Nanobody design against the Blochmannia ribonuclease P protein

The target is the protein component of Blochmannia ribonuclease P, the enzyme that trims the 5′ leader from precursor tRNA. Its sequence is: MNRKFLPKRARLLNLNEFIFVFQKPERVKTTGITLFSRSNRLGYPRIGLAISKKYVKYAHERNRIKRHIRETFRTCQHNLLAKDFVLTIRSKEIIYYKNKTLIQELEKLWYHHLC

The binder is a 126-residue nanobody that starts as: EVQLVESGGGLVQPGGSLRLSCAASGRPVSDLVMAWYRQAPGKGRELVAGIISADHTFYADSVKGRFTISRDNAKNTLYLQMNSLRPEDTAVYYCAAADKSDVLMLLAGDEDWVYWGQGTLVTVSS

In silico complex, binder last:
Amino acid sequence: MNRKFLPKRARLLNLNEFIFVFQKPERVKTTGITLFSRSNRLGYPRIGLAISKKYVKYAHERNRIKRHIRETFRTCQHNLLAKDFVLTIRSKEIIYYKNKTLIQELEKLWYHHLC
Amino acid sequence: EVQLVESGGGLVQPGGSLRLSCAASGRPVSDLVMAWYRQAPGKGRELVAGIISADHTFYADSVKGRFTISRDNAKNTLYLQMNSLRPEDTAVYYCAAADKSDVLMLLAGDEDWVYWGQGTLVTVSS
């Protein structure tokens, strides 16, 4: 099986990395998900997640959603533009998506940013 | 429970300077994420500058290098030092605050700031 490794450096973890994206973002939306992005100078894409307890109350649901976001990003990372991405969730509706539907919505977002 | 009162606005010539103050009460500013917004006539409010901590500040591109956000925890006051003012900086300036736990969603524009001041008018004209 040909699984792509997601290195730790490909994650946005500190506040300054998120601020960089939010200063001049490009936005792509689906229902309840907004994908912010900003070109970087690193030569590879990075992903940061901002999932509010206000919209996704339970930790297990936040973790399920995070897992799918990271998995879809990891699978296509070598074909994505060299941008820093931040994915936010602003809808309770996403909790009720089955895994298949959630993955499909996420893949649509990544399609906008393929090389 | 948090009250914000802005002061320091006024009329200034292009190239001049002003220092805005926002006095906070009800909670320590160290527990808040705070920002300055501005609204020109006929336009929506736009972010000018924000502060999460002494080491984490951010600015709109239009003001970077000219404006400095800071705060004084002992005086419980947020500041905006505005230098090299231009006519396009003319606006009502608002102080805004929220709990630090909301910072990422606030920066994303997916949350609203909870506390707002009444605003102070800055006019830059020759």

The site spans a target helix bearing Leu15, Phe18, Ile19 and Phe22, strands bearing Phe36, Ala50 and Thr88, and polar loops bearing Ser52, Lys54 and Arg90. At the start, the binder's CDR2 loop lies against the helix, while CDR3 reaches from the helix across the strands to the loops. Numbering is sequential along each chain and follows no antibody scheme. All structures and effects on binding described here are computed predictions, not laboratory measurements.

Engineered into the starting design, leucine 107 to isoleucine is predicted to loosen binding. This CDR3 leucine rests against the target's Phe22, and with isoleucine the binder cannot be placed reliably. The two side chains are the same size, so the position of the branch may matter.

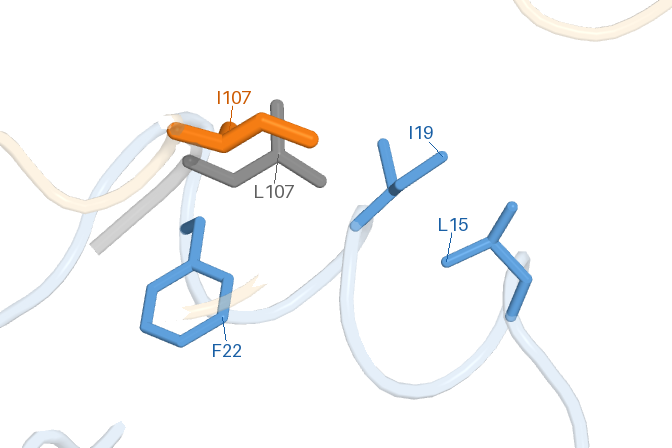
Leucine 107 to isoleucine, with the old side chain gray, the new one orange, and target Leu15, Ile19 and Phe22 blue. Here and below, any dashes link polar atoms that lie close in one sampled model; a bond that most other predictions lack is treated as absent in the text.

When alanine 108 to tyrosine is assessed, the candidate is predicted to bind less strongly than the starting design. Ala108, in CDR3, sits against the target's Phe22 and Phe36, while the tyrosine candidate has no dependable binding position. A methyl group probably fits beside these rings more easily than another ring does.

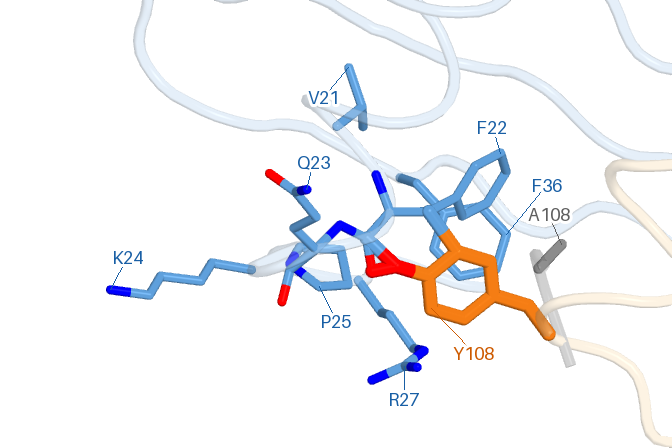
Alanine 108 to tyrosine, with target residues including Phe22, Arg27 and Phe36.

The histidine 56 to lysine candidate, set against the starting design, is a stronger predicted binder and becomes the best design so far. His56, in CDR2, touches the target's Leu15, whereas the lysine has no steady partner. Leu15 also loses the binder's Ile52 and gains its Phe58. This exchange does not clearly explain the improvement.

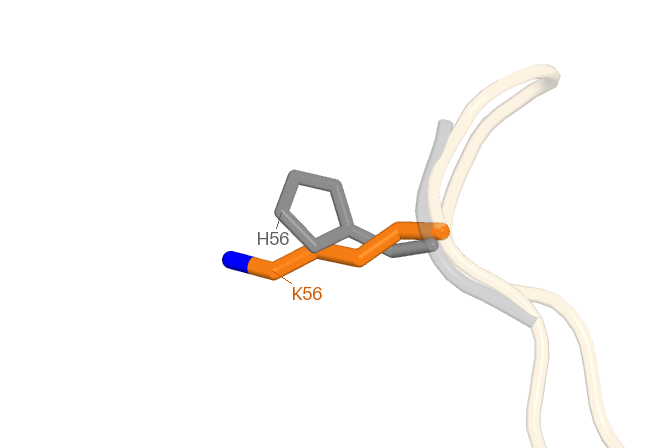
Histidine 56 to lysine, with the old binder laid onto the new pose.

After methionine 105 to glutamate, the binder shows a large predicted loss in affinity relative to the best design so far. Met105, in CDR3, lies across the target's Ala50, Ser52 and Thr88, and no reliable complex emerges with glutamate. The patch seems to suit methionine's flexible, nonpolar chain.

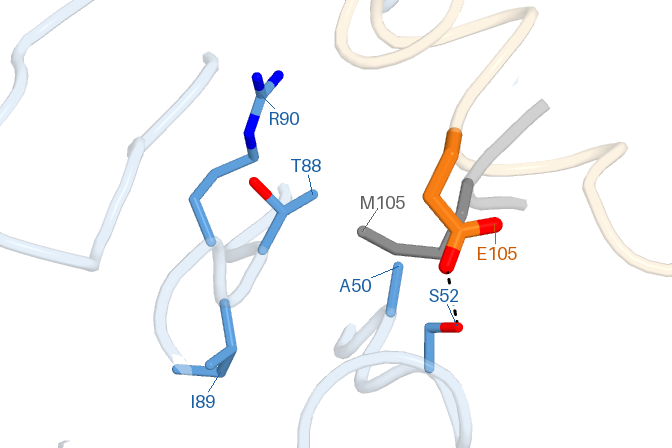
Methionine 105 to glutamate, beside target Ala50, Ser52 and Thr88.

Built into the best design so far, leucine 104 to tyrosine weakens predicted binding. Both side chains reach from CDR3 to the target's Leu15, Phe18 and Ala50, but with tyrosine the neighboring Met105 loses touch with Ala50. The hydroxyl-bearing ring may be too long or too polar for this hydrophobic spot.

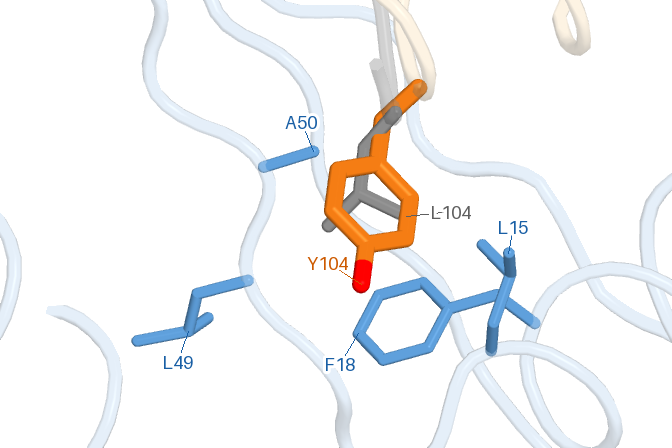
Leucine 104 to tyrosine, beside target Leu15, Phe18, Leu49 and Ala50.

With alanine 108 to asparagine, the candidate is expected to bind far less strongly than the best design so far. Alanine's fit against the target's Phe22 and Phe36 gives way to an uncertain placement of the binder. The larger amide plausibly lacks room there, and aromatic rings offer it little hydrogen bonding.

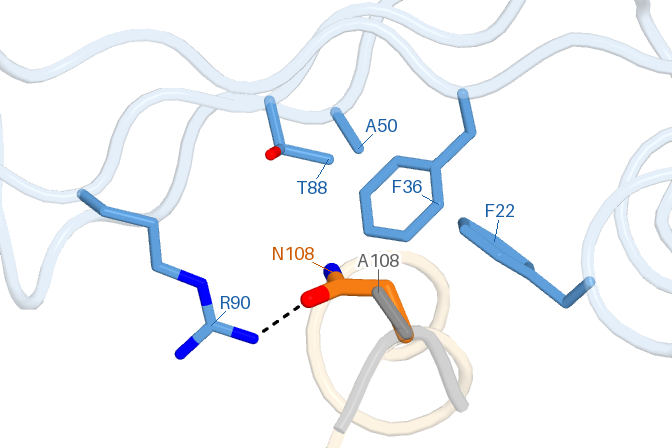
Alanine 108 to asparagine, with target residues including Phe22, Phe36 and Thr88.

The methionine 105 to glycine candidate is a far weaker predicted binder than the best design so far. Glycine removes the side chain that covers the target's Ala50, Ser52 and Thr88, and the complex is no longer well defined. Lost packing is a likely cause, perhaps along with a floppier CDR3.

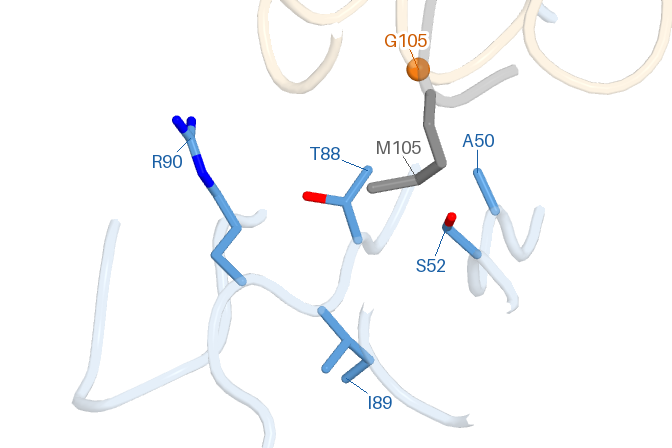
Methionine 105 to glycine, beside target Ala50, Ser52 and Thr88.

After leucine 104 to phenylalanine, computed affinity is about level with the best design so far, and leucine stays. The ring keeps the target's Leu15 and Phe18 and trades Ala50 for Asn14. The binder's Glu111 and Asp112 gain salt bridges to the target's Arg90, while its Asp110 lets go of Thr88 and Arg90. These changes may offset one another. A ring appears tolerable here, which points to the hydroxyl as tyrosine's difficulty.

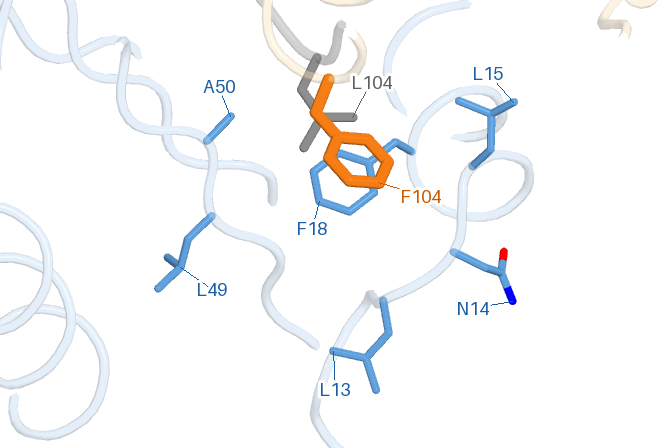
Leucine 104 to phenylalanine, beside target Asn14, Leu15, Phe18 and Ala50.

Introduced into the best design so far, methionine 105 to serine greatly loosens modelled binding. The methionine's contacts with the target's Ala50, Ser52 and Thr88 give way to no trustworthy arrangement. Serine is probably too short and polar to cover that surface.

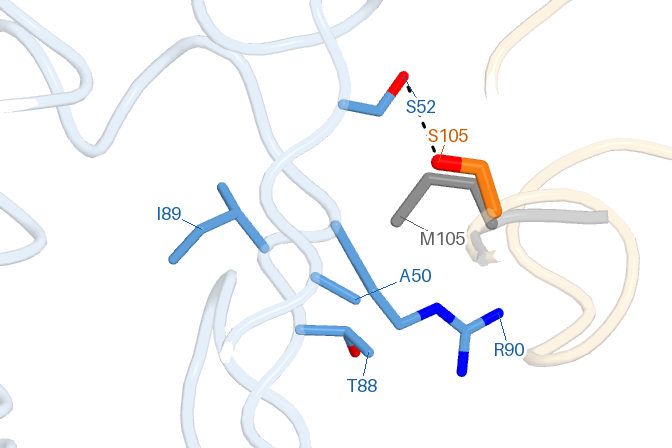
Methionine 105 to serine, beside target Ala50, Ser52 and Thr88.

When methionine 105 to threonine is assessed, the candidate is predicted to bind far less strongly than the best design so far. Its position on the target is unresolved. Threonine offers a methyl group, but it branches near the backbone and presumably cannot match methionine's reach over the same patch.

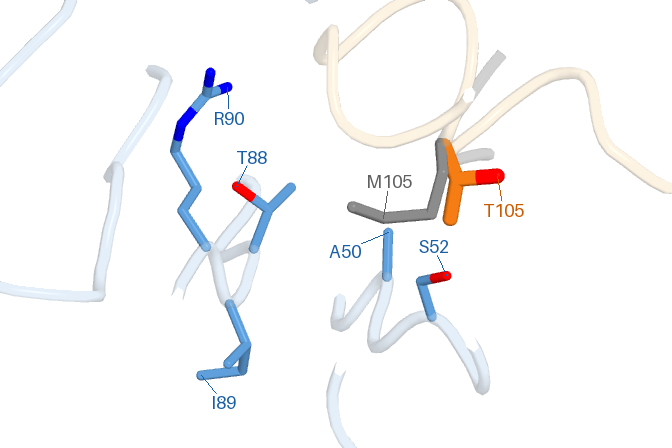
Methionine 105 to threonine, beside target Ala50, Ser52 and Thr88.

The methionine 105 to aspartate candidate, set against the best design so far, is a much weaker predicted binder. It too cannot be placed with confidence. A short, charged group is costly to strip of water and seems a poor replacement for methionine over the target's Ala50, even with Arg90 nearby.

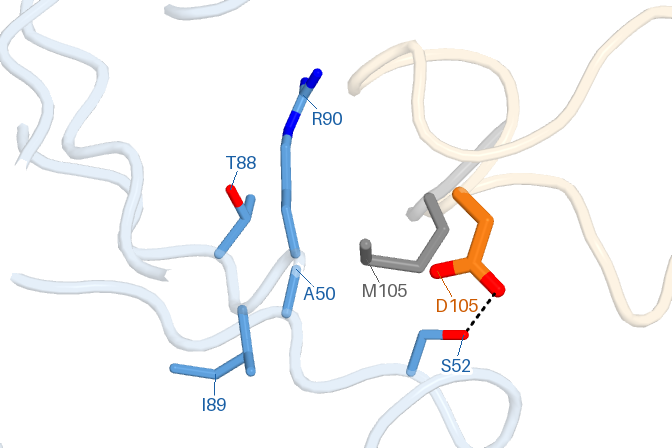
Methionine 105 to aspartate, beside target Ala50, Ser52, Thr88 and Arg90.

After glutamate 111 to lysine, predicted affinity falls far below that of the best design so far. Glu111, in CDR3, forms a salt bridge with the target's Lys54 in the starting design, though it now only grazes Ser52 and Lys54. With lysine, no convincing complex forms. Repulsion from Lys54 could explain why so light a contact is so sensitive.

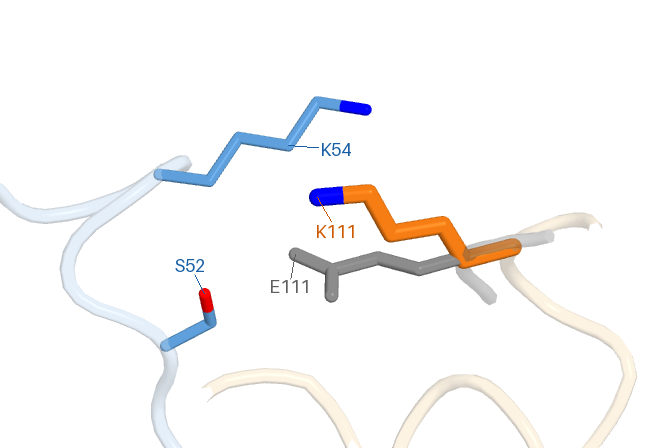
Glutamate 111 to lysine, beside target Ser52 and Lys54.

Engineered into the best design so far, alanine 108 to valine sharply weakens predicted binding. Where alanine nestles against the target's Phe22 and Phe36, valine leaves the binder's placement in doubt. Valine is nonpolar, so limited room seems a better common explanation than polarity. Size alone does not account for tyrosine's milder loss, though that comes from a design still carrying His56.

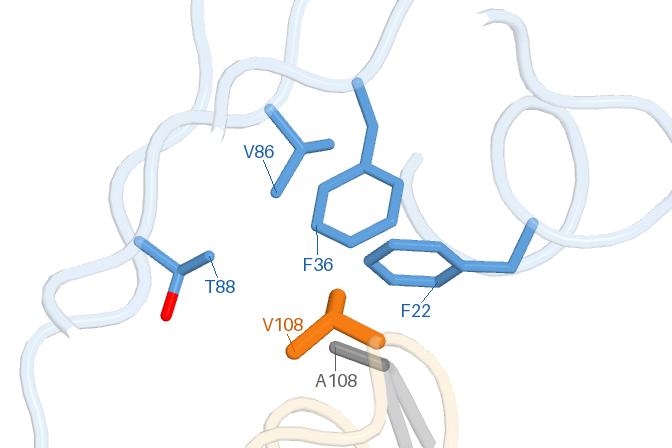
Alanine 108 to valine, beside target Phe22, Phe36, Val86 and Thr88.

When leucine 107 to isoleucine is assessed again, now alongside Lys56, the candidate is expected to bind less strongly than the best design so far. This time the complex is defined, and isoleucine meets the target's Ile19 and Phe22 just as leucine does. The contacts do not explain the loss, but its recurrence suggests a preference for leucine's shape.

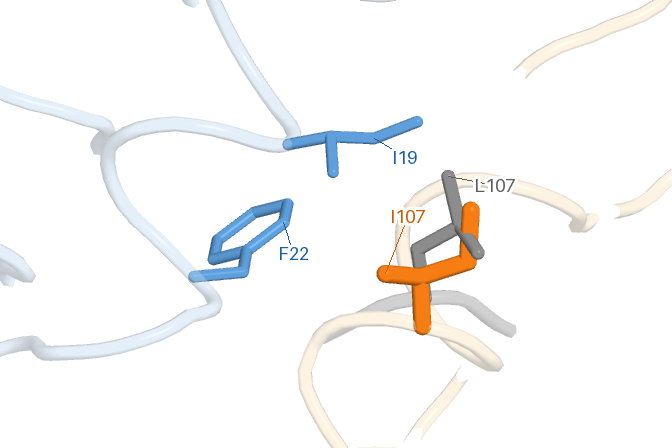
Leucine 107 to isoleucine, beside target Ile19 and Phe22.

The methionine 105 to tryptophan candidate is a far weaker modelled binder than the best design so far. No settled arrangement replaces methionine's hold on the target's Ala50, Ser52 and Thr88. Hydrophobicity alone appears insufficient, since a broad, rigid ring probably cannot follow the surface as a slender chain can.

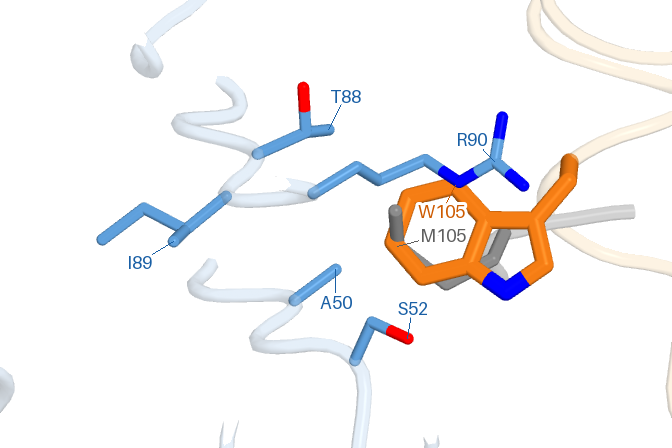
Methionine 105 to tryptophan, beside target Ala50, Ser52 and Thr88.

After tryptophan 113 to threonine, the binder shows a large predicted gain in affinity and becomes the best design so far, keeping Lys56. Trp113, in CDR3, has no lasting contact with the target. Threonine lies against the target's Lys54 and Tyr55 and has a backbone hydrogen bond with Lys54. The whole binder also shifts, so that its Ile52 meets the target's Leu15 and Ile19 and its Lys56 hydrogen bonds to Asn16. In exchange, the binder's Phe58, Met105 and Leu107 part from Leu15, Thr88 and Ile19, respectively. Removing the bulky ring may let CDR3 settle against the target loop, though the gain cannot be assigned to any single contact.

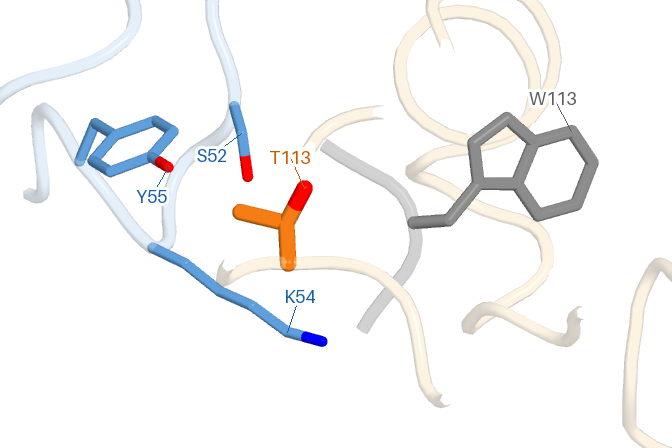
Tryptophan 113 to threonine, with the old binder laid onto the new pose, beside target Ser52, Lys54 and Tyr55.

Added to the best design so far, serine 101 to lysine leaves predicted binding about the same and is not kept. Neither residue at this CDR3 position steadily touches the target. The binder's framework Leu47 gains contact with the target's Phe22, while its Ile52 loses Ile19, its Met105 loses Tyr55, and its Asp99 loses a salt bridge to Lys54. The rearrangement seems to have little net cost.

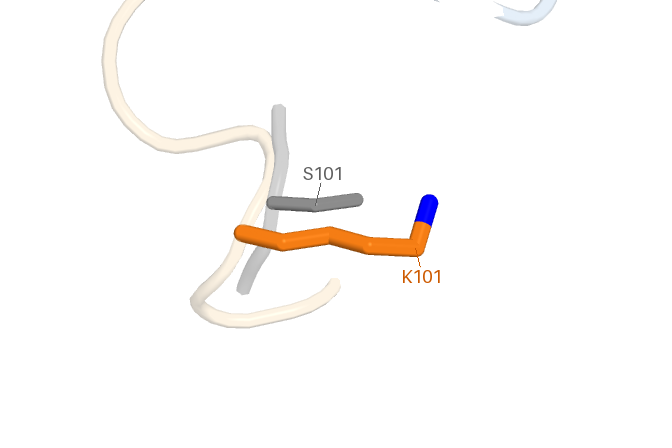
Serine 101 to lysine, with no target residue near enough to be drawn.

With aspartate 110 to phenylalanine, the candidate is predicted to bind less strongly than the best design so far. Asp110, in CDR3, touches and hydrogen bonds to the target's Tyr55. Phenylalanine gives up that bond but spreads over Tyr55, Thr88, Ile89 and Arg90. The binder's Leu47 also reaches Phe22, and backbone hydrogen bonds join its Asp61 to the target's Gln23 and its Ala108 to Arg90. However, the binder's Ile52 leaves Ile19, its Asp99 loses the Lys54 salt bridge, and its Asp102 loses a hydrogen bond to Ser52. The polar links to this target loop may be worth more than the added contact.

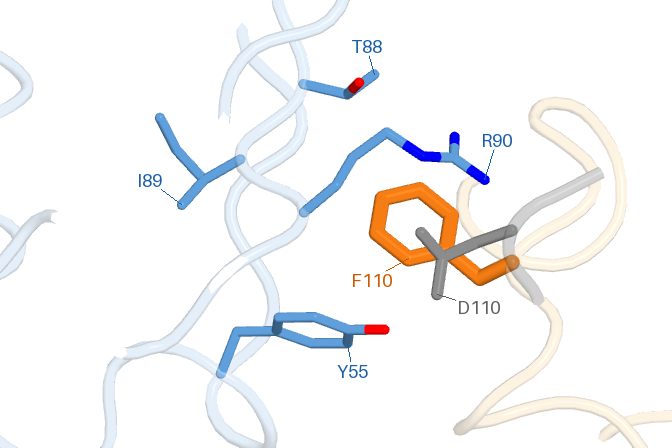
Aspartate 110 to phenylalanine, beside target Tyr55, Thr88, Ile89 and Arg90.

The best design overall carries histidine 56 to lysine and tryptophan 113 to threonine. It is predicted to bind far more strongly than the start, with a confidently modelled interface. Its sequence is: EVQLVESGGGLVQPGGSLRLSCAASGRPVSDLVMAWYRQAPGKGRELVAGIISADKTFYADSVKGRFTISRDNAKNTLYLQMNSLRPEDTAVYYCAAADKSDVLMLLAGDEDTVYWGQGTLVTVSS

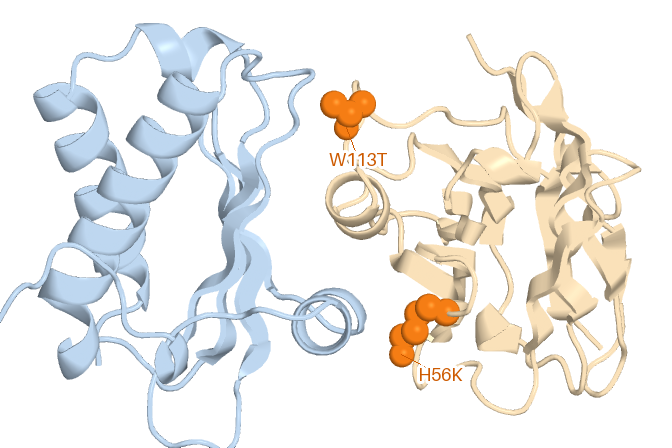
The final complex, with the target pale blue, the binder pale orange, and the substituted Lys56 and Thr113 side chains as orange spheres.

The predictions favor a closely fitted nonpolar center in CDR3. They prefer leucine at 104 against the target's Phe18 and Ala50, with phenylalanine tolerated, and methionine at 105 over Ala50, Ser52 and Tyr55. They also favor leucine at 107 against Phe22 and a small alanine at 108 against Phe22 and Phe36. In CDR2, hydrophobic Ile52 and Phe58 cover the target helix, and lysine is preferred to histidine at 56.

At the target loop bearing Ser52, Lys54 and Tyr55, the predictions favor compact polar and acidic partners: threonine in place of tryptophan at 113, aspartate at 110 and glutamate at 111. The binder's Asp99 and Asp102 also pair with Lys54, though neither is tested by substitution. The largest predicted losses come from replacing Met105 with short, acidic or bulky residues, putting valine or asparagine at 108, and reversing the charge at 111. Tyrosine at 104 or 108, isoleucine at 107 and phenylalanine at 110 are also disfavored.